How does an antibody grip a mostly helical surface where glutamates, lysine and arginine sit beside leucines and alanine? It must cover the nonpolar patches without stranding charged groups away from water or a partner. The target here is the molybdopterin synthase sulfur carrier subunit from Pseudomonadota.

Target sequence: MIKVLFFARLKEQLGESSISVELVDGSDTNTLKEKLLARGEQWLALNDEAILMAVNQNHLSQVVTLNNGDEVAFFPPVTGG

Starting antibody Fv: VH: QVQLQQSGDDLVKPGASVKLSCKASGYTFTKFIIDWIKQRPGQGLEWIGRIFPRSGITYYNEIFKGKATLTVDISSSTAYIQLSSLSSEDSAVYFCARFDIKISRMAYWGQGTSVTVSS VL: DIQMTQSPASLSASVGETVTITCRTSGDINGFLAWYQQKQGKSPQLLVYNANNLADGVPSRFSGSGSVTQYTLKISSLQPEDFGNYYCQHSREAPLTFGGGTKVEIK

A model of the two together, with the target as the first chain:
Amino acid sequence: MIKVLFFARLKEQLGESSISVELVDGSDTNTLKEKLLARGEQWLALNDEAILMAVNQNHLSQVVTLNNGDEVAFFPPVTGG
Amino acid sequence: QVQLQQSGDDLVKPGASVKLSCKASGYTFTKFIIDWIKQRPGQGLEWIGRIFPRSGITYYNEIFKGKATLTVDISSSTAYIQLSSLSSEDSAVYFCARFDIKISRMAYWGQGTSVTVSS
Amino acid sequence: DIQMTQSPASLSASVGETVTITCRTSGDINGFLAWYQQKQGKSPQLLVYNANNLADGVPSRFSGSGSVTQYTLKISSLQPEDFGNYYCQHSREAPLTFGGGTKVEIK
């Protein structure tokens, strides 16, 4: 069970602040994204290259393996100005 | 050229199961979604569900949960649908189609497989 | 689930006429709507995607428009090959759903 959090405009666009996602052991962050995308086109917001991801409060720029109980956050960058 | 070649039509008995195939060619199989659609004789189109070939992730229309199981074999670029506990309501044409989620386009369809459940 | 209400269920028209088919949705689908043509015994063929983009190889007499919850397919100057069934379909969220269809017949 993976807890997924959405912040700022993503929360507003998706209409959810958090969800729980079941994944097979050994699944990675790409598989998590596909599971969310399977829900419909509204989830394409997560594919924006500007959207940042953190696993257990650690920012990531690459694919990682997820474990049961992990927390994944998606958030937009801080806009300057 | 993108092609989705579906398996031949089946005549099956009530209570049996059937597994239909959809072989993809002309593109990278793991980069696109495969959707499955049902059409009963003289009726409209009904979305069964989808599968991401790369991960095997599926999403089902609730009314087909327990009825349909979607799988893929990446090595043969083939998607499958298994239909269980067949009844007369399952007699239909079943289509596979390639869905391009990036541009919301489902332009490539298989020719359809007719399943007839006889008493 | 987002429900699709397609109208009319059938229409009769002569070659050369202009017809319009409407699809109403129970919720905002943000333009994630497609139109298909299906001839008897054949697979559906994509006409329009994302509400107003014409698919490759589709004649320019076909056009799509609309937004939010109301979408239309317009067929200008009907040709003999345009008679058949038409379906709308949304992809905003799963489950994807199709309209009930419109049968276009020769008058």

The structures and outcomes below come from a prediction model, and real binding may differ. Numbering is sequential along each chain, and residues without a heavy-chain or light-chain label are the target's. Each candidate is compared with the parent sequence, the best design so far.

Q: What happens with heavy-chain R54Y, S55R and S104K plus light-chain A94L?

A: The candidate ranks far worse, with no reliable binding pose. In the parent, heavy-chain Arg54 and Ser55 in CDR-H2 engage Glu34, and heavy-chain Ser104 in CDR-H3 hydrogen-bonds to Glu41. Disturbing both acidic sites may be too much.

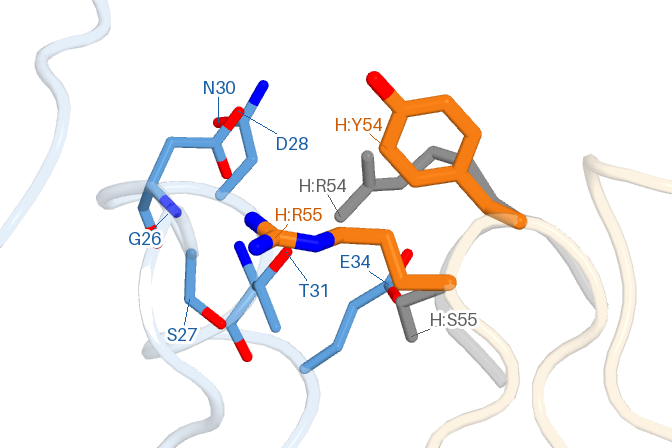
Heavy-chain R54Y and S55R, overlaid on the parent's pose near Thr31 and Glu34, with old side chains gray, new ones orange and target residues blue. Each close-up shows one of several predicted models, with close polar atoms joined by dashes; the text follows the consensus of the predictions, so the two can differ.

Q: How do heavy-chain S104A and light-chain F32N and A94V fare?

A: They come out ahead in the prediction and are carried forward. Heavy-chain Ala104 rests against Glu41 without serine's hydrogen bond, while light-chain Asn32 in CDR-L1 supplies one that phenylalanine could not. Light-chain Val94 in CDR-L3 keeps the backbone bond to Arg39 and adds packing. Heavy-chain Ile33 and Arg50 gain contact with Ala38, while heavy-chain Phe52 and Phe99 lose packing. No mutation can be credited alone.

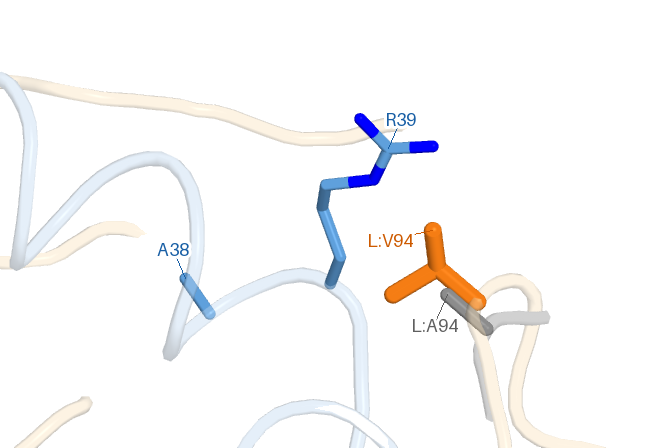
Light-chain A94V beside Ala38 and Arg39.

Q: What about heavy-chain F52H with light-chain N32S and V94D?

A: The calculation strongly disfavors them and cannot place the antibody with confidence. Aspartate might seem to suit Arg39, but it replaces a valine that packs there, and serine may be too short to reach Glu41.

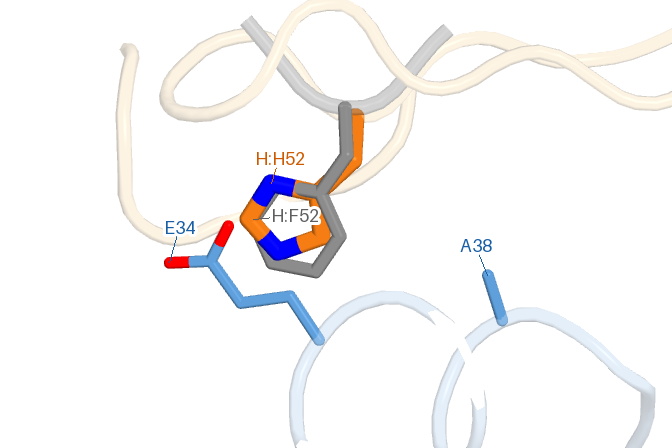
Heavy-chain F52H beside Glu34 and Ala38.

Q: What follows from heavy-chain I33P, R50S and I101V with light-chain N32K?

A: Binding is much less likely by the model, and the pose is uncertain. Heavy-chain Ile33 and Ile101 cover Ala38 and Leu37 in the parent, and heavy-chain Arg50 bonds to the Ala38 backbone. Smaller residues plausibly leave this patch exposed.

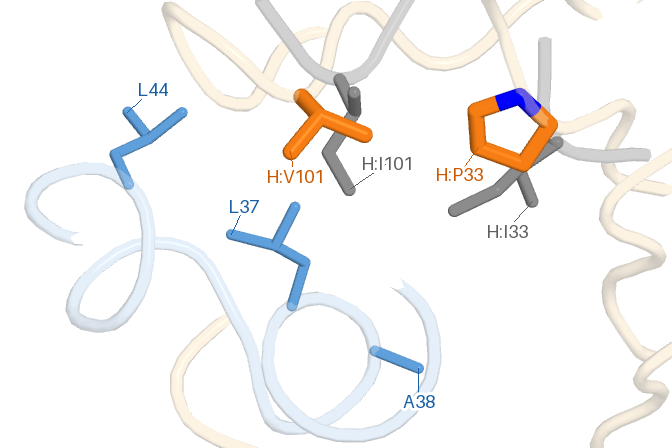
Heavy-chain I101V and I33P near Leu37, Ala38 and Leu44.

Q: And heavy-chain S55R, Y59N and I101V with light-chain S91I?

A: This candidate is far inferior by the score and has no dependable pose. Asparagine lacks the ring that heavy-chain Tyr59 lays on Ala38 and Arg39, and isoleucine lacks the hydroxyl that light-chain Ser91 offers Glu41. Either loss could matter.

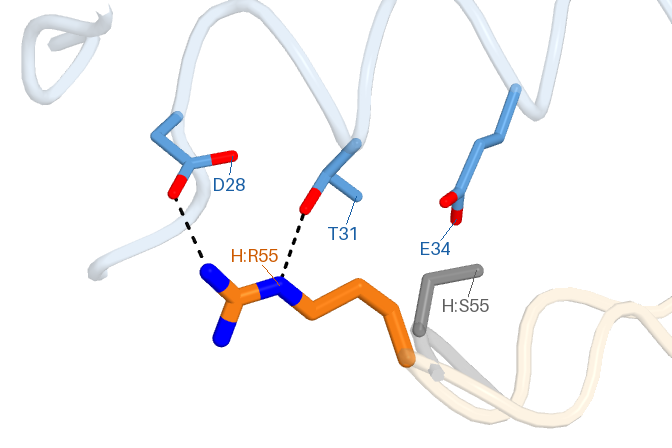
Heavy-chain S55R near Asp28, Thr31 and Glu34.

Q: How do heavy-chain F52L and I103R with light-chain R92Y and E93H compare?

A: They rank better, and the candidate becomes the parent sequence. Heavy-chain Leu52 reaches Ala38 as well as Glu34. Light-chain Tyr92 retains the backbone bonds to Glu41 and Gln42 and the packing on Gln42. Heavy-chain Arg103 makes no lasting contact, light-chain His93 only grazes the target, and heavy-chain Ser55 loses its bond to Glu34. The extra nonpolar contact may help, but the contacts explain the gain only partly.

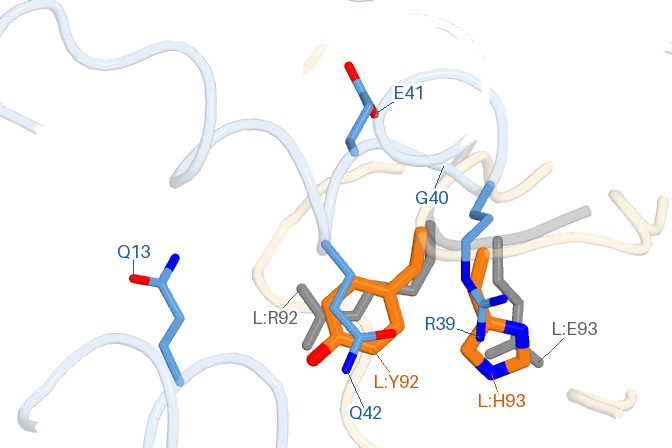
Light-chain R92Y and E93H near Arg39, Gly40, Glu41 and Gln42.

Q: What is the effect of heavy-chain R50S, L52M and S55N?

A: The candidate falls far behind in the prediction, with no clear pose. Serine is probably too short to replace the bond from heavy-chain Arg50 to Ala38, and flexible methionine may pack there less snugly than leucine.

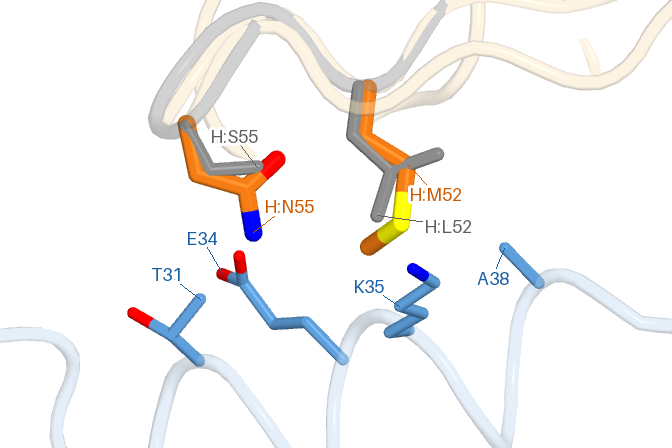
Heavy-chain L52M and S55N, overlaid on the parent's pose near Thr31, Glu34 and Ala38.

Q: What of heavy-chain I57V with light-chain N32Y and Y92R?

A: They rank far worse. Yet heavy-chain Val57 still lies against Lys35, light-chain Tyr32 still meets Glu41, and light-chain Arg92 adds a hydrogen bond to Gln42. These contacts do not explain the drop.

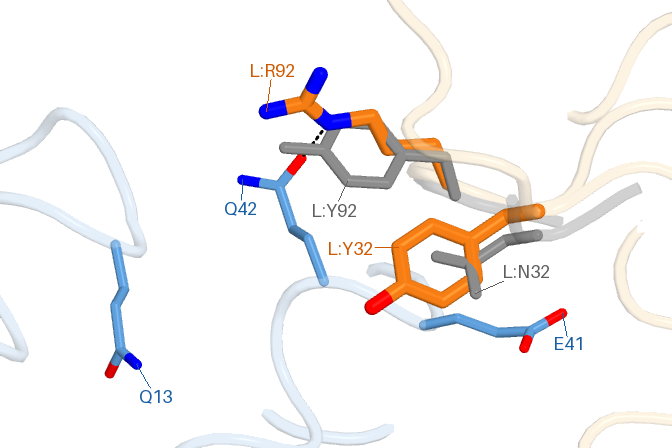
Light-chain Y92R and N32Y near Glu41 and Gln42.

Q: Where do heavy-chain S55D and I101L with light-chain N32F stand?

A: The calculation disfavors them. Heavy-chain Leu101 extends its packing from Leu37 to Gly40 and Leu44, but heavy-chain Asp55 brings negative charge close to Glu34. Light-chain Phe32 touches Glu41 while light-chain Ser91 loses its side-chain bond to it. Repulsion and the lost bond may outweigh the added packing.

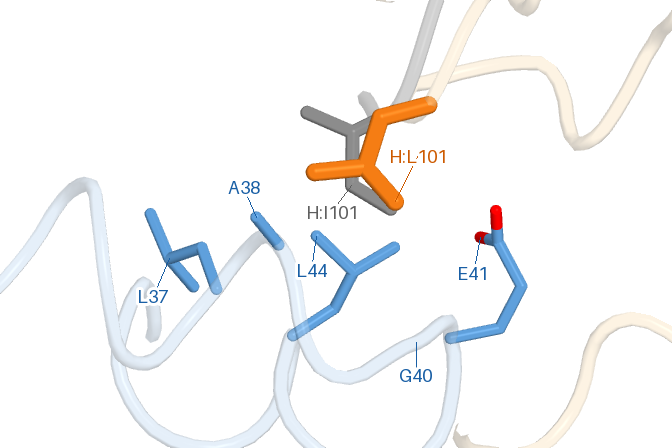
Heavy-chain I101L near Leu37, Gly40 and Leu44.

Q: What do heavy-chain R54Y, Y59D and F99N do?

A: By the model, they make binding much less likely. Heavy-chain Tyr54 gives up arginine's salt bridge to Glu34 and hydrogen bond to Thr31. Heavy-chain Asp59 merely brushes Arg39, losing tyrosine's packing and its bond to the Lys35 backbone. These losses probably matter more than the change at heavy-chain 99, which had little contact.

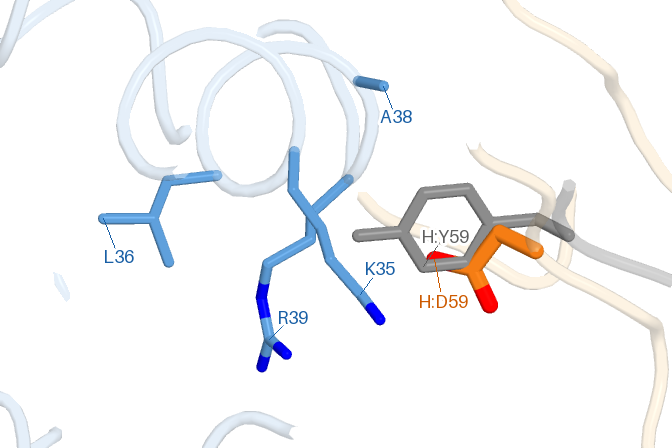
Heavy-chain Y59D near Lys35, Ala38 and Arg39.

Q: How do light-chain N32Y, S91Y and Y92R perform?

A: They are far inferior by the score. The backbone bonds survive, and light-chain Tyr32 and Arg92 add contacts with Gln42, but light-chain Tyr91 loses serine's side-chain bond to Glu41. Two new rings may also crowd that carboxylate.

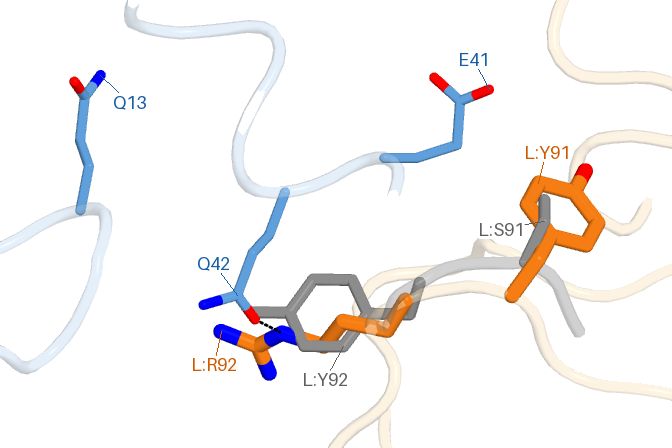
Light-chain Y92R and S91Y near Glu41 and Gln42.

Q: What results from heavy-chain R54L, I57L and F99Y with light-chain S91R?

A: The candidate ranks worse. Glu41 gains a salt bridge from light-chain Arg91 and a hydrogen bond from heavy-chain Tyr99, and heavy-chain Leu57 stays on Lys35. But heavy-chain Leu54 lets go of Thr31 and Glu34, suggesting that gains at one glutamate do not repay losses at the other.

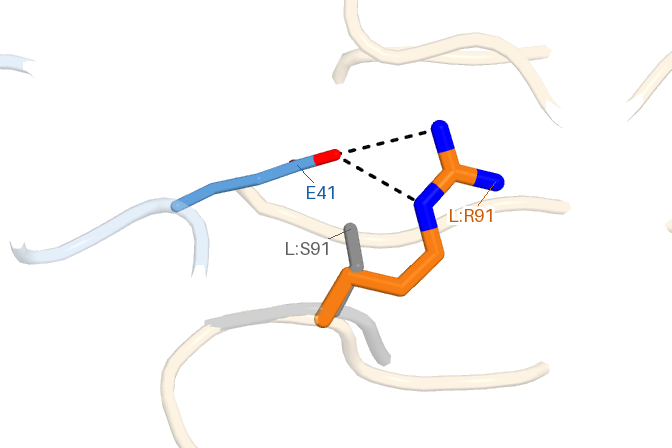
Light-chain S91R beside Glu41.

Q: What about heavy-chain I57L and A104S with light-chain N32D and Y92F?

A: They come out far behind, and the prediction settles on no pose. Light-chain Asn32 lies against Glu41, so an aspartate there would plausibly repel it, though the other mutations may contribute.

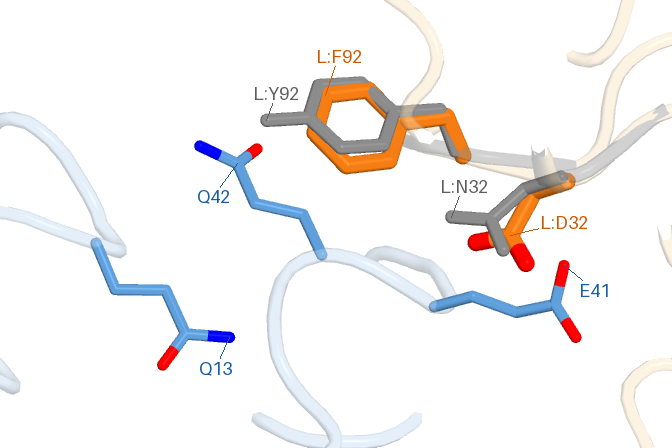
Light-chain Y92F and N32D, overlaid on the parent's pose near Glu41 and Gln42.

Q: And heavy-chain Y59E with light-chain S91Y and Y92M?

A: The calculation strongly disfavors this set, leaving its placement uncertain. It removes the rings covering Ala38, Arg39 and Gln42 and the small hydroxyl side chain beside Glu41, any of which could be costly.

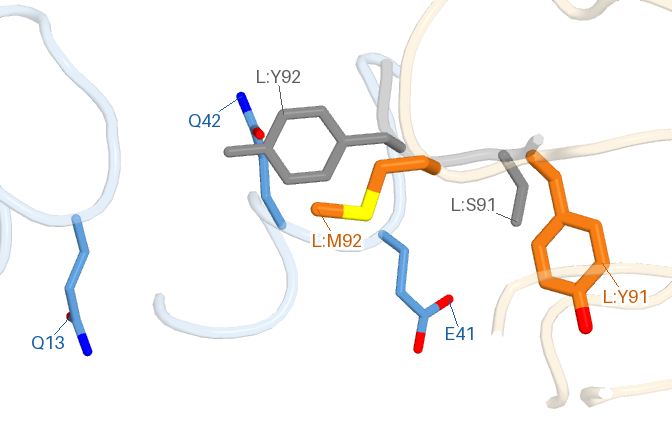
Light-chain Y92M and S91Y near Glu41 and Gln42.

Q: How do heavy-chain L52F and A104S with light-chain Y92R and V94A fare?

A: These reversions to starting residues rank far worse. Heavy-chain Phe52 adds contact with Leu37, heavy-chain Ser104 bonds to Glu41, and the light-chain contacts persist. However, heavy-chain Ile33 leaves Ala38 and heavy-chain Tyr59 loses its bond to Lys35, hinting at a poorer fit along the helix.

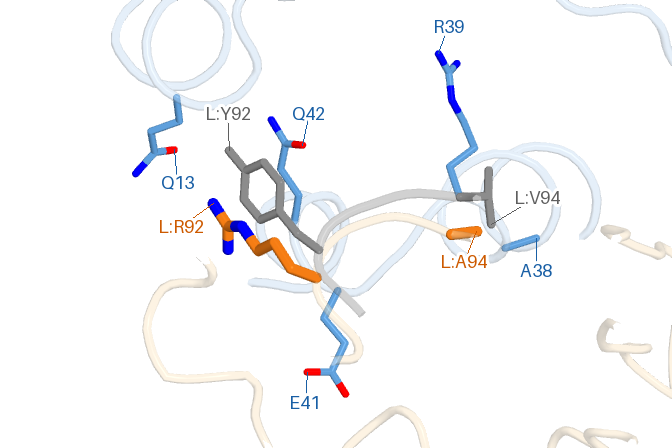
Light-chain Y92R and V94A near Arg39, Glu41 and Gln42.

Q: What happens with heavy-chain R54N, Y59Q and A104D?

A: The model finds binding much less likely and offers no trustworthy pose. The mutations remove the positive partner of Glu34 and the ring over Arg39, and put an acid where alanine touches Glu41. All are plausible liabilities.

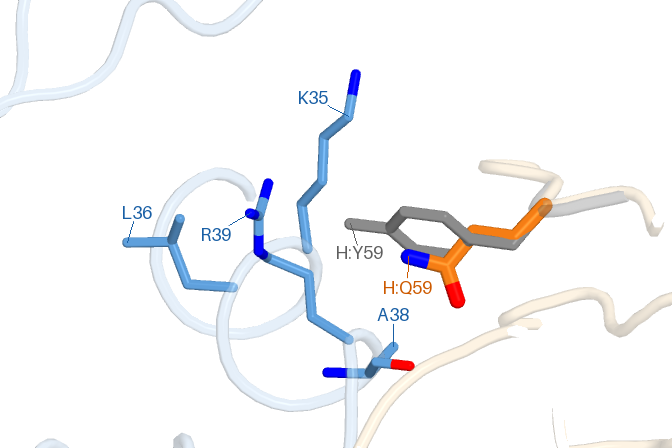
Heavy-chain Y59Q, overlaid on the parent's pose near Lys35, Ala38 and Arg39.

Q: What follows from heavy-chain L52F and I101L with light-chain N32Y and H93E?

A: The result is far inferior by the score. Heavy-chain Phe52 misses Ala38, which leucine reached, while the other mutated positions keep similar contacts and heavy-chain Ser55 regains its bond to Glu34. So modest a change hardly explains so large a drop.

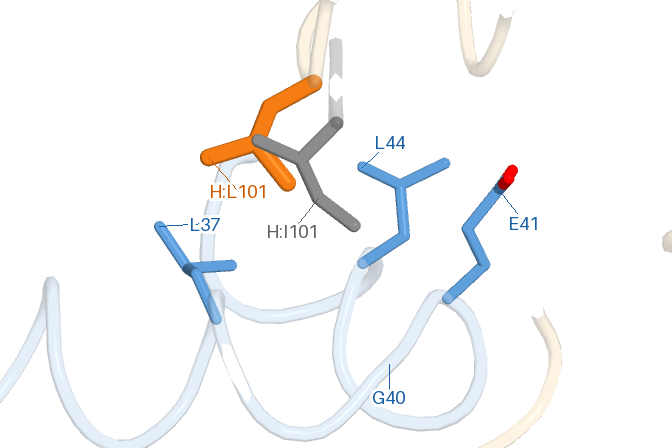
Heavy-chain I101L near Leu37, Gly40 and Leu44.

Q: What of heavy-chain I33V and Y59R with light-chain Y92W?

A: They rank far worse, without a reliable pose. Valine may fall short of Ala38, arginine would face the positive Lys35 and Arg39, and tryptophan may be too bulky beside Gln42.

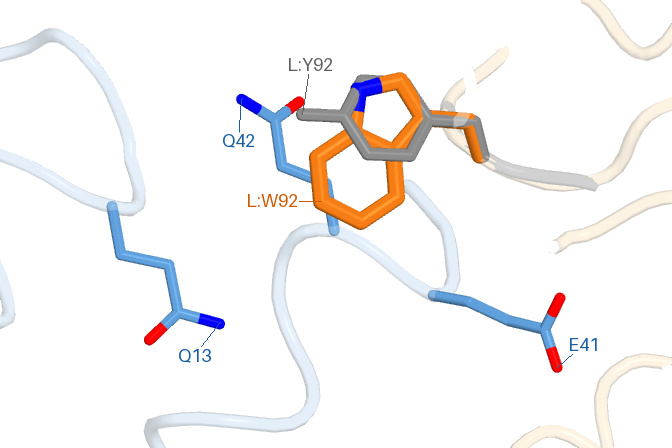
Light-chain Y92W, overlaid on the parent's pose near Glu41 and Gln42.

The best design carries heavy-chain F52L, I103R and S104A and light-chain F32N, R92Y, E93H and A94V. It ranks far better than the start, with a moderately confident predicted interface.

Final sequence: VH: QVQLQQSGDDLVKPGASVKLSCKASGYTFTKFIIDWIKQRPGQGLEWIGRILPRSGITYYNEIFKGKATLTVDISSSTAYIQLSSLSSEDSAVYFCARFDIKRARMAYWGQGTSVTVSS VL: DIQMTQSPASLSASVGETVTITCRTSGDINGNLAWYQQKQGKSPQLLVYNANNLADGVPSRFSGSGSVTQYTLKISSLQPEDFGNYYCQHSYHVPLTFGGGTKVEIK

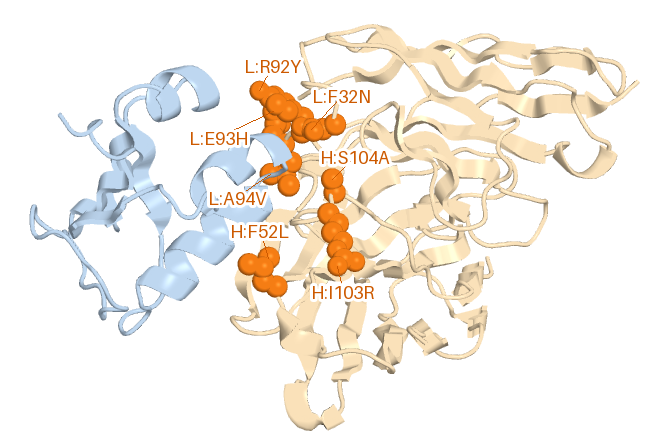
The final complex, with the target pale blue, the antibody pale orange and side chains that differ from the start as orange spheres.

Because mutations come in groups, the preferences at single positions are inferences. On the heavy chain, the predictions favor Arg54 to pair with Glu34 and Thr31, long-reaching Arg50 for the Ala38 backbone, and Tyr59 to bond to Lys35 while covering Ala38 and Arg39. Aliphatic heavy-chain Ile33, Leu52, Ile57 and Ile101 cover the helix from Glu34 to Ala38.

Around Glu41, the predictions favor small, neutral side chains: heavy-chain Ala104 and light-chain Asn32 and Ser91. CDR-L3 holds Arg39, Glu41 and Gln42 through backbone bonds, with light-chain Tyr92 and Val94 adding packing. The predictions disfavor candidates that put acids beside either glutamate, return a ring to light-chain 32, enlarge light-chain Ser91, or replace heavy-chain Arg50, Arg54 or Tyr59.